Researcher: The target is a DUF2690 domain-containing protein from Dactylosporangium, possibly just one domain of it. Its site is a strand available for backbone pairing, together with the loops around it.

The target sequence is: MIWAAIVGLVTAAGPVGPAAPALATPSHCFEATCDNVALSGTDCATNQLVWDDFVVGNGIAIQLMYSPGCHAFWGEVQEPSGGVYGILFAIPEYGGSEQILESGLVNGVALETHMWNSAGHSVKLCRNTASATDPGDTNTPTAQCTGWR

The starting binder, a 77-residue minibinder, is: MSELDLDNIKLLSDNELEVIATKDDAKEVVQIVLDLGLPFEVHIIPDKDDPNKLVMTIKGDEDAIEKVRAKIIEAIQ

Computed backbone of the complex, before any changes:
Amino acid sequence: MIWAAIVGLVTAAGPVGPAAPALATPSHCFEATCDNVALSGTDCATNQLVWDDFVVGNGIAIQLMYSPGCHAFWGEVQEPSGGVYGILFAIPEYGGSEQILESGLVNGVALETHMWNSAGHSVKLCRNTASATDPGDTNTPTAQCTGWR
Amino acid sequence: MSELDLDNIKLLSDNELEVIATKDDAKEVVQIVLDLGLPFEVHIIPDKDDPNKLVMTIKGDEDAIEKVRAKIIEAIQ
Repeated sequence: MIWAAIVGLVTAAGPVGPAAPALATPSHCFEATCDNVALSGTDCATNQLVWDDFVVGNGIAIQLMYSPGCHAFWGEVQEPSGGVYGILFAIPEYGGSEQILESGLVNGVALETHMWNSAGHSVKLCRNTASATDPGDTNTPTAQCTGWR
Repeated sequence: MSELDLDNIKLLSDNELEVIATKDDAKEVVQIVLDLGLPFEVHIIPDKDDPNKLVMTIKGDEDAIEKVRAKIIEAIQ
């Protein structure tokens, strides 16, 4: 059987890119090396914790997440209904005023912020829906925030 | 856009656009993103090299990125 020789054994080419996924090790960061790093593709979601949240009506509006393995925070905005969001992290400098590490915007979908070092700082996650034209303004009177953690 | 120019708009990949802009120009970019009504993510951090600038990273589908890039370039001109 010509077919037995077979083409299938040769060209069906068993090693369909599985080797590539097996070679893809999740990246790791720790504390300061997590700054501005997207969670996706890292191992930092392992054993993640909800550190704090803010509830609006009958839903969770924002969640401050923590990675015990990476010592980093990130924010998740849950989408209870459509809308536009601004996401603000603020970490008070030692002896100084609040600082914004990241702000952001999505159009009516959930947002996952980048990660930020948790060590030596307190963090606060805010959602600001008052102005879509000022992504860095943390002083709006209507910002919805976690506590400092 | 009063200070944004083409040198500050970089296509990092098919799905990712970087815009380095003053706070005032960044507000206009945000408005363009909102007006398109497409599913973008926007991440904004302070520019390490210029304290008057923000680094905006706009993520989305290839077609959406092409559209938002085109709209930002139109607004410069």

How do they meet?

Modeller: Every structure and binding effect here comes from computational prediction, not measurement. Binder strand 3 pairs with the target strand, Val42 with target Leu105 and Ile44 with target Ser103. From binder helix 1, Lys23 and Lys27 form salt bridges with target Asp134. Each variant is made from and compared with the template, meaning the best design so far.

Researcher: What does p.Lys27Leu/p.Ile44Val do, in helix 1 and strand 3?

Modeller: It ranks far worse, with no reliable pose. Leucine cannot keep Lys27's salt bridge to target Asp134, and valine shortens a side chain that rests on target Pro135. Either change could be responsible.

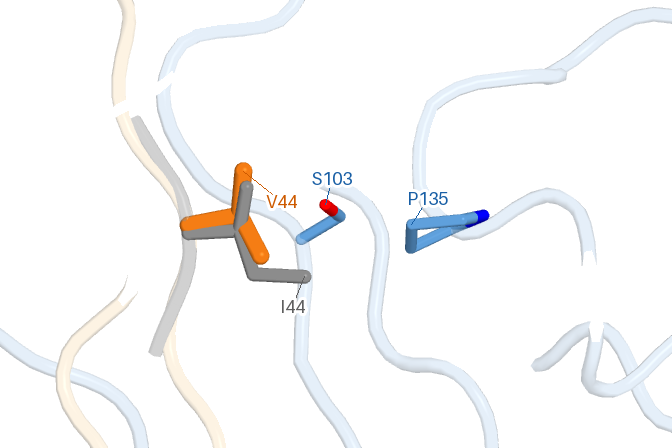
The p.Ile44Val swap laid onto the template's pose, with the old side chain gray, the new one orange, and target Ser103 and Pro135 blue. Dashes in these pictures mark polar contacts in a single prediction; some don't hold up in repeat predictions, and the text doesn't count them.

Researcher: And p.Lys23Phe/p.Phe40Trp/p.Glu41Ala/p.Ile44Lys, in the same helix and strand?

Modeller: This is predicted to weaken binding. Trp40 settles against target Val84 and Leu105 through Asn107, and Ala41 trades target Leu111 for Val106 and Val109. However, both salt bridges to target Asp134 disappear, Lys44 leaves target Pro135, and binder Leu34 and Val42 stop packing against target Leu105. The losses seem to outweigh the gains.

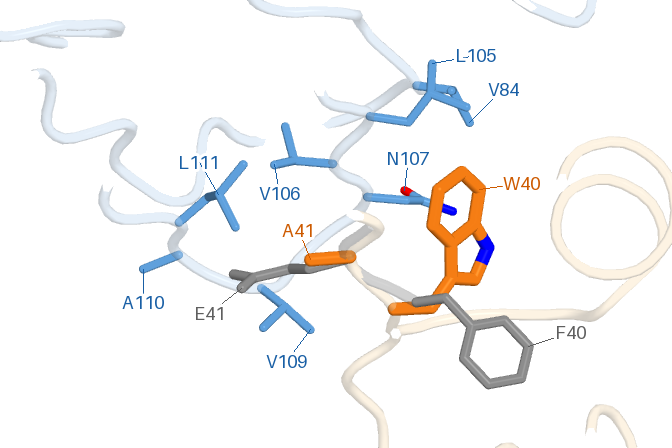
The p.Phe40Trp/p.Glu41Ala swaps near target Val84, Val106, Asn107 and Leu111, with the old binder laid onto the new pose.

Researcher: What about p.Glu41Asp/p.Ile45Ser, both in strand 3?

Modeller: The variant ranks far worse and cannot be placed with confidence. Aspartate keeps the charge but has less reach toward target Leu111, while serine removes the bulk that Ile45 sets against target Asn36, Glu102 and Trp116. Their effects cannot be separated.

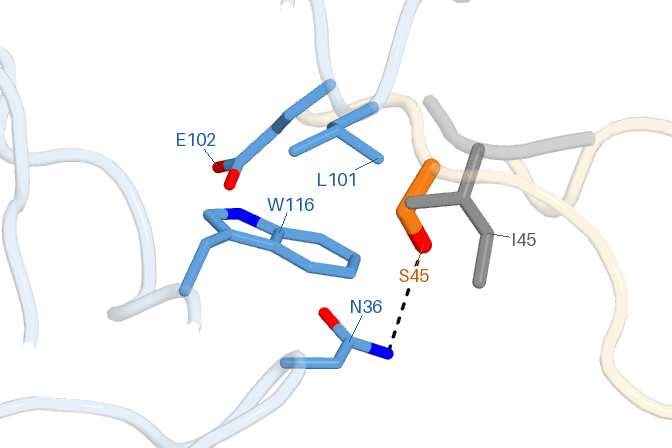
The p.Ile45Ser swap beside target Asn36, Glu102 and Trp116.

Researcher: How does p.Val30Leu/p.Glu41Arg fare?

Modeller: Predicted binding weakens greatly, and the pose is uncertain. In the template, Val30 of helix 1 touches target Pro135, and Glu41 touches target Leu111. A larger leucine or the reversed charge might disturb that fit.

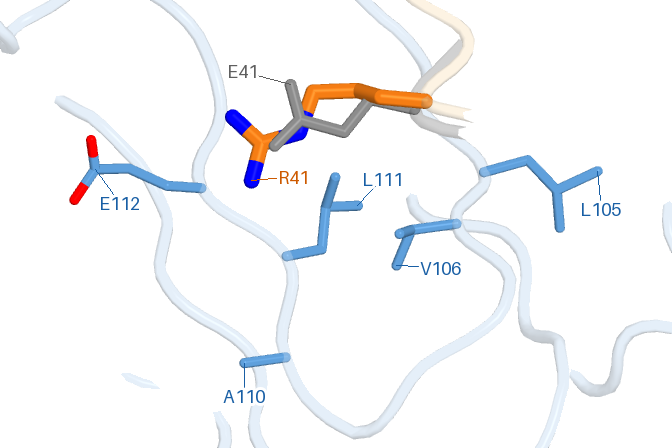
The p.Glu41Arg swap with target Val106, Leu111 and Glu112.

Researcher: And p.Leu38Phe/p.Ile45Met, in a loop and the strand that follows it?

Modeller: It ranks far worse, again without a trustworthy pose. Leu38's hydrogen bond to target Asn107 uses its backbone, which phenylalanine also offers, and methionine keeps position 45 hydrophobic near target Trp116. The old contacts do not readily explain the drop.

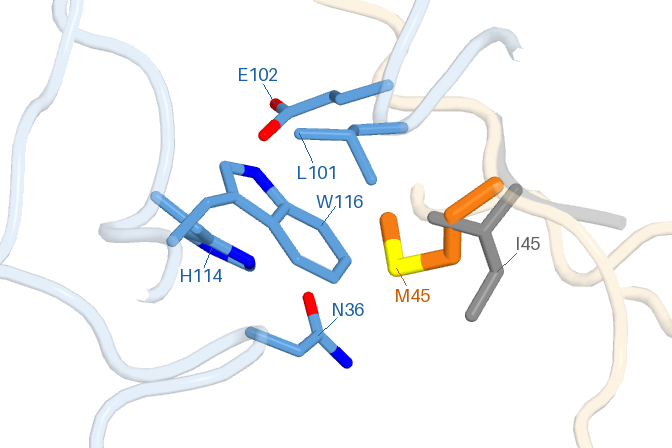
The p.Ile45Met swap near target Asn36, Glu102 and Trp116.

Researcher: What happens with p.Lys23Arg/p.Lys27Ala/p.Val30Asn/p.Val42Leu, mostly in helix 1?

Modeller: That combination ranks worse. Arg23 keeps a salt bridge to target Asp134, but Ala27 loses its own. Asn30 shifts from target Pro135 to Leu105, with which Leu42 still pairs. Binder Phe40 gains packing, while Glu41 loses target Leu111 and His43 loses target His114. The missing charge at 27 is one plausible cost.

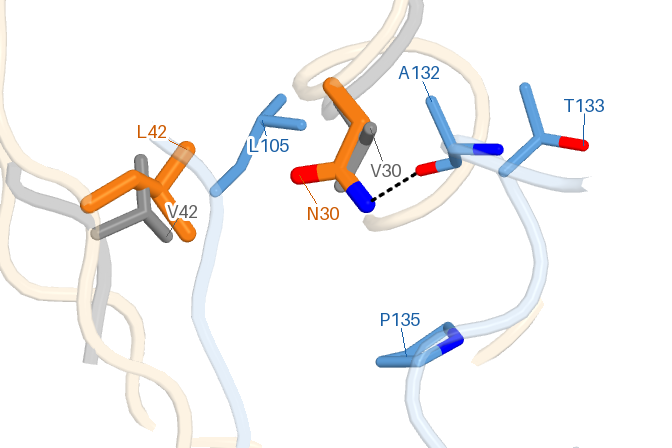
The p.Val42Leu/p.Val30Asn swaps with target Leu105, Thr133 and Pro135.

Researcher: What about p.Val30Thr/p.Val42Thr/p.Ile44Asn/p.Ile45Ala, mostly in strand 3?

Modeller: It is predicted to strengthen binding and becomes the template. Thr42 keeps the strand pairing, and its hydroxyl adds a hydrogen bond to the backbone of target Leu105. Asn44 still pairs with target Ser103, though it and Thr30 leave target Pro135, Thr30 moving to Leu105. Ala45 retains only target Trp116, and binder Phe40 now lies along target Leu105 through Asn107. Polar side chains may suit the strand's exposed backbone, but no single swap can take the credit.

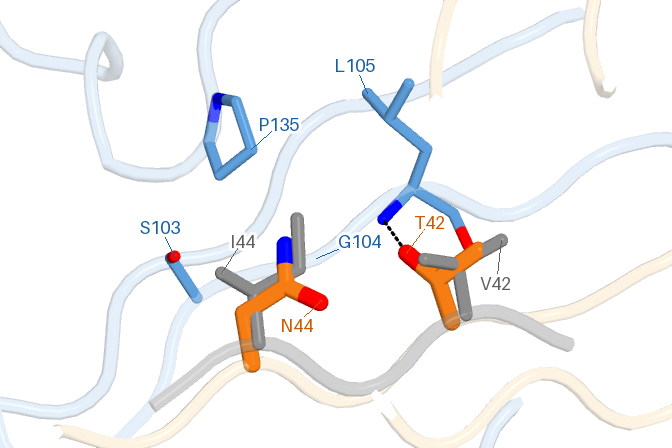
The p.Ile44Asn/p.Val42Thr swaps beside target Ser103, Gly104, Leu105 and Pro135.

Researcher: And p.Leu38Glu/p.Lys59Arg, in the loop and strand 4?

Modeller: This ranks better, so both swaps carry forward. Glu38 gives up the backbone hydrogen bond to target Asn107 and only grazes it. Arg59 keeps lysine's hydrogen bond to target His114 and adds packing there. Arginine's flat guanidinium group can lie against a ring, which may help, although the swaps are not tested apart.

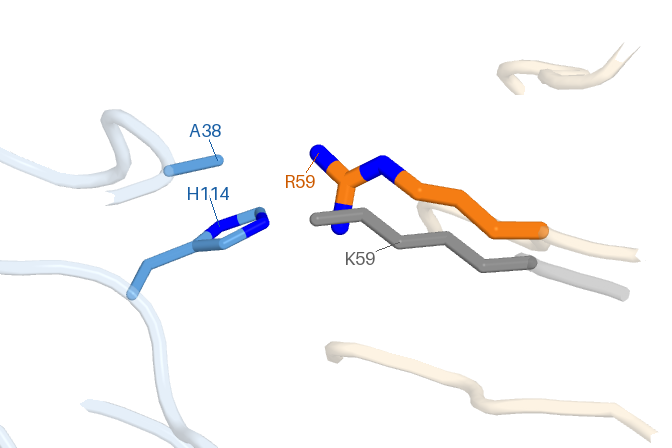
The p.Lys59Arg swap with target Ala38 and His114.

Researcher: How does p.Thr30Tyr/p.Phe40Gly/p.Asn44Gly/p.Arg59Lys compare?

Modeller: It ranks far worse, and no dependable pose emerges. The glycines remove Phe40's ring from target Leu105 through Asn107 and Asn44's side-chain hydrogen bond to the backbone of target Ser103, and may loosen strand 3. Tyr30 adds bulk near target Leu105, while Lys59 may forfeit the packing against target His114.

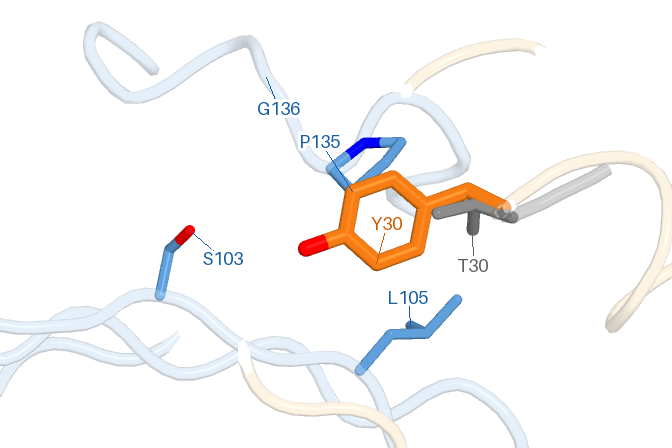
The p.Thr30Tyr swap laid onto the template's pose, near target Ser103, Leu105 and Pro135.

Researcher: What does the loop swap p.Asp61Ser do?

Modeller: Binding is predicted to strengthen, and Ser61 joins the template. Neither residue makes a lasting contact with the target, but binder Leu54, in strand 4, now rests on target Pro135. The effect is presumably indirect, by a route the contacts do not reveal.

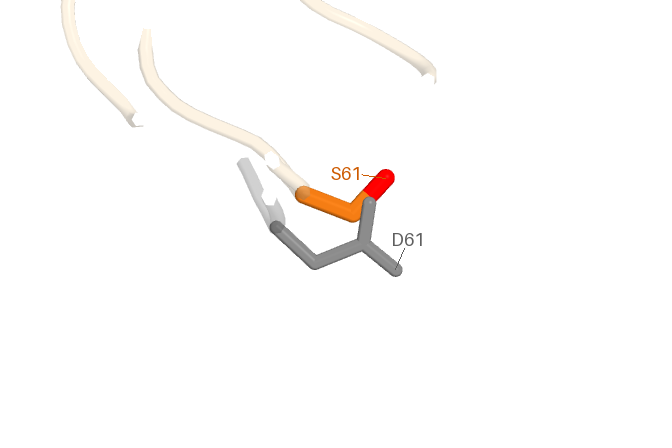
The p.Asp61Ser swap, with no target residue close enough to be drawn.

Researcher: And p.Leu34Tyr/p.Phe40Val/p.Glu41Lys/p.Leu54Tyr, across helix 1 and strands 3 and 4?

Modeller: The variant ranks far worse, with its placement unresolved. Tyrosines replace Leu34, against target Leu105 and Thr133, and Leu54, against target Pro135, possibly crowding both spots. Valine also removes Phe40's ring, and Lys41 reverses a charge beside target Val106.

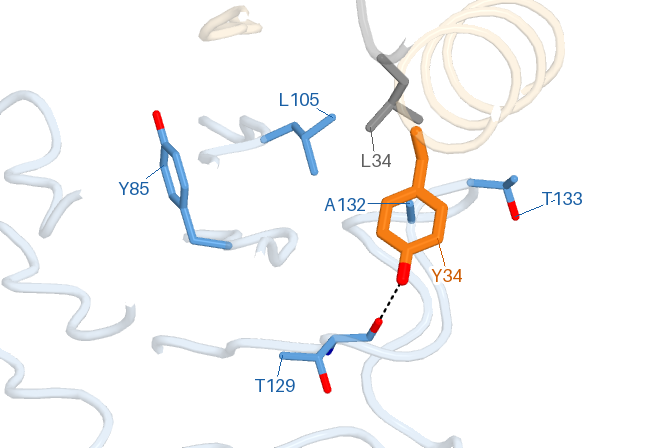
The p.Leu34Tyr swap near target Tyr85, Leu105 and Thr133.

Researcher: What about p.Glu38Lys/p.Pro39Phe/p.Phe40Ala/p.Val55Ile, mostly where the loop enters strand 3?

Modeller: These swaps are predicted to weaken binding sharply. Ala40 keeps the backbone bond to target Asn107 but loses the ring's packing, and binder Arg59 stops packing against target His114. Lys38 and Ile55 lose contacts that are faint anyway. Phe39 reaches target Val106 and Asn107, yet a ring one position earlier apparently does not compensate.

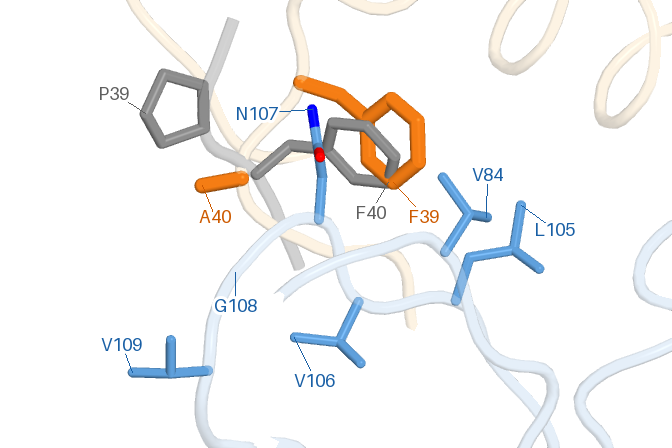
The p.Phe40Ala/p.Pro39Phe swaps with target Leu105, Val106 and Asn107.

Researcher: How does p.Asn44Ile/p.Ala45Thr fare?

Modeller: It ranks far worse. Locally little looks amiss: Ile44 keeps the pairing with target Ser103 and the Pro135 contact that Asn44 has in this template, and Thr45 touches target Glu102 as well as Trp116. Elsewhere binder Thr30 gains target Thr133, but Leu54 loses target Pro135, and Thr57 and Arg59 lose their packing against target His114. The two beta-branched side chains may displace strand 4.

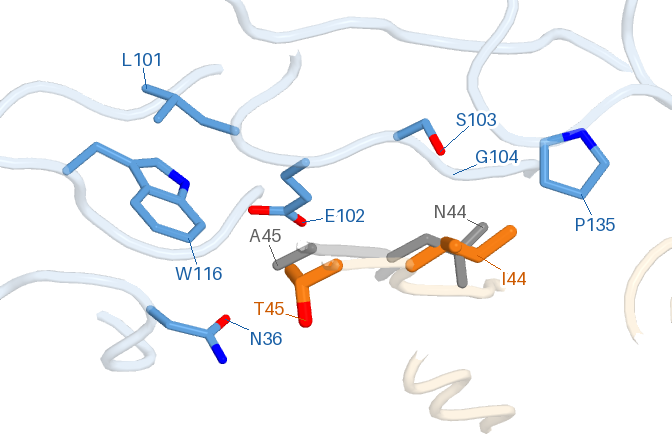
The p.Asn44Ile/p.Ala45Thr swaps beside target Glu102, Ser103, Trp116 and Pro135.

Researcher: And p.Leu34Ile alone, in helix 1?

Modeller: Predicted binding weakens. Isoleucine touches target Leu105 and Thr133 just as leucine does, and binder Pro39 and His43 even gain contacts with target Gly108 and Leu111, respectively. The contacts leave this unexplained, though isoleucine's lower preference for helices might matter.

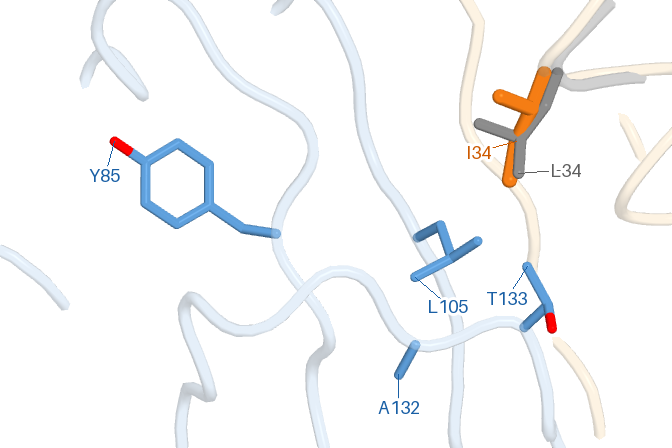
The p.Leu34Ile swap with target Tyr85, Leu105 and Thr133.

Researcher: What comes of p.Leu34Phe/p.Phe40Leu/p.Asn44Ser/p.Leu54Phe?

Modeller: That set ranks far worse. Leu40 and Ser44 keep their backbone bonds but lose their packing, against target Leu105 through Asn107 and target Pro135, respectively. Phe54 only brushes Pro135, Phe34 trades target Thr133 for Val84, and binder Thr57 leaves target His114. Strand pairing alone seems insufficient.

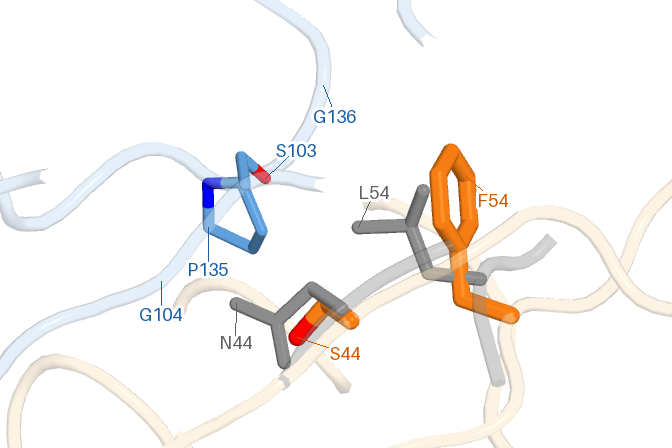
The p.Asn44Ser/p.Leu54Phe swaps near target Ser103, Pro135 and Gly136.

Researcher: What about p.Asn44Phe by itself?

Modeller: It is predicted to weaken binding greatly, leaving no credible pose. Asn44 sits by target Ser103 and Pro135, where an aromatic ring probably lacks room. Here the loss does trace to one swap.

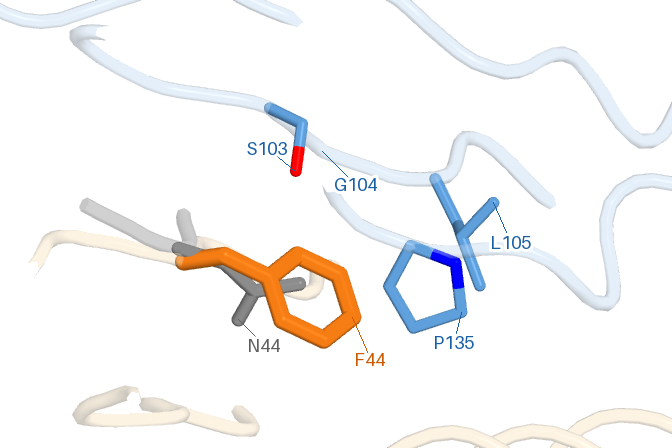
The p.Asn44Phe swap beside target Ser103, Gly104, Leu105 and Pro135.

Researcher: And p.Glu38Thr/p.Phe40Leu/p.Glu41Asn/p.Arg59Tyr?

Modeller: This variant ranks far worse. Thr38 and Asn41 add hydrogen bonds to target Asn107, and Asn41 also reaches target Ala110 and Leu111. But Leu40 hardly meets the target, Tyr59 keeps only the hydrogen bond to target His114, and binder Leu54 leaves target Pro135. The new polar contacts apparently cannot replace that packing.

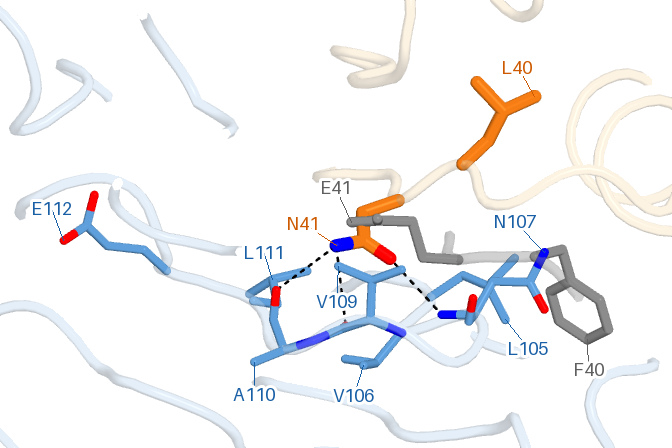
The p.Glu41Asn/p.Phe40Leu swaps with target Leu105, Asn107, Ala110 and Leu111.

Researcher: How does p.His43Leu/p.Pro46Arg do, in strand 3?

Modeller: It ranks worse. Leu43 adds packing against target Ile87 and Leu111 but cannot make histidine's hydrogen bond to target Glu102. Arg46 only skims target Leu101, where proline rests. Binder Asn44 also loses target Pro135, and Arg59 moves from target His114 to the backbone of Glu112. Either swap might cause those shifts.

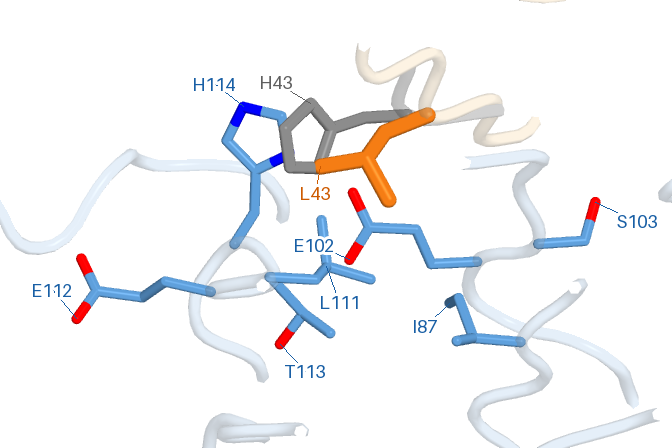
The p.His43Leu swap among target Ile87, Glu102, Leu111, Thr113 and His114.

Researcher: Which design is best overall?

Modeller: The template carrying p.Val30Thr/p.Leu38Glu/p.Val42Thr/p.Ile44Asn/p.Ile45Ala/p.Lys59Arg/p.Asp61Ser. It ranks far better than the start, and its predicted interface is confident.

Its sequence is: MSELDLDNIKLLSDNELEVIATKDDAKEVTQIVLDLGEPFETHNAPDKDDPNKLVMTIRGSEDAIEKVRAKIIEAIQ

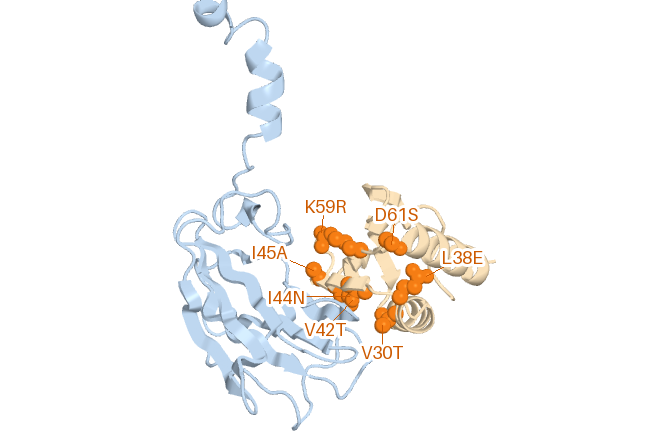
The whole final complex, with the target pale blue, the binder pale orange and the side chains that differ from the start as orange spheres.

Researcher: So what does this target want from a binder?

Modeller: The predictions favor a strand paired through binder positions 40, 42 and 44 with target Asn107, Leu105 and Ser103. Along it they favor an aromatic ring at 40, threonine at 42 for an extra hydrogen bond, histidine at 43 facing target Glu102, compact, polar asparagine at 44, and alanine and proline at 45 and 46 against target Trp116 and Leu101. Most of these preferences are inferred from grouped swaps.

Around the strand, they favor binder Lys27 opposite target Asp134, Leu34 against target Leu105 and Thr133, Leu54 on target Pro135, and Thr57 and Arg59 at target His114, with serine over aspartate at 61. They argue most directly against phenylalanine at 44 and isoleucine at 34. Variants that remove the ring at 40, drop the positive charge at 27 or lose strand 4's packing also rank worse, even when they gain contacts elsewhere.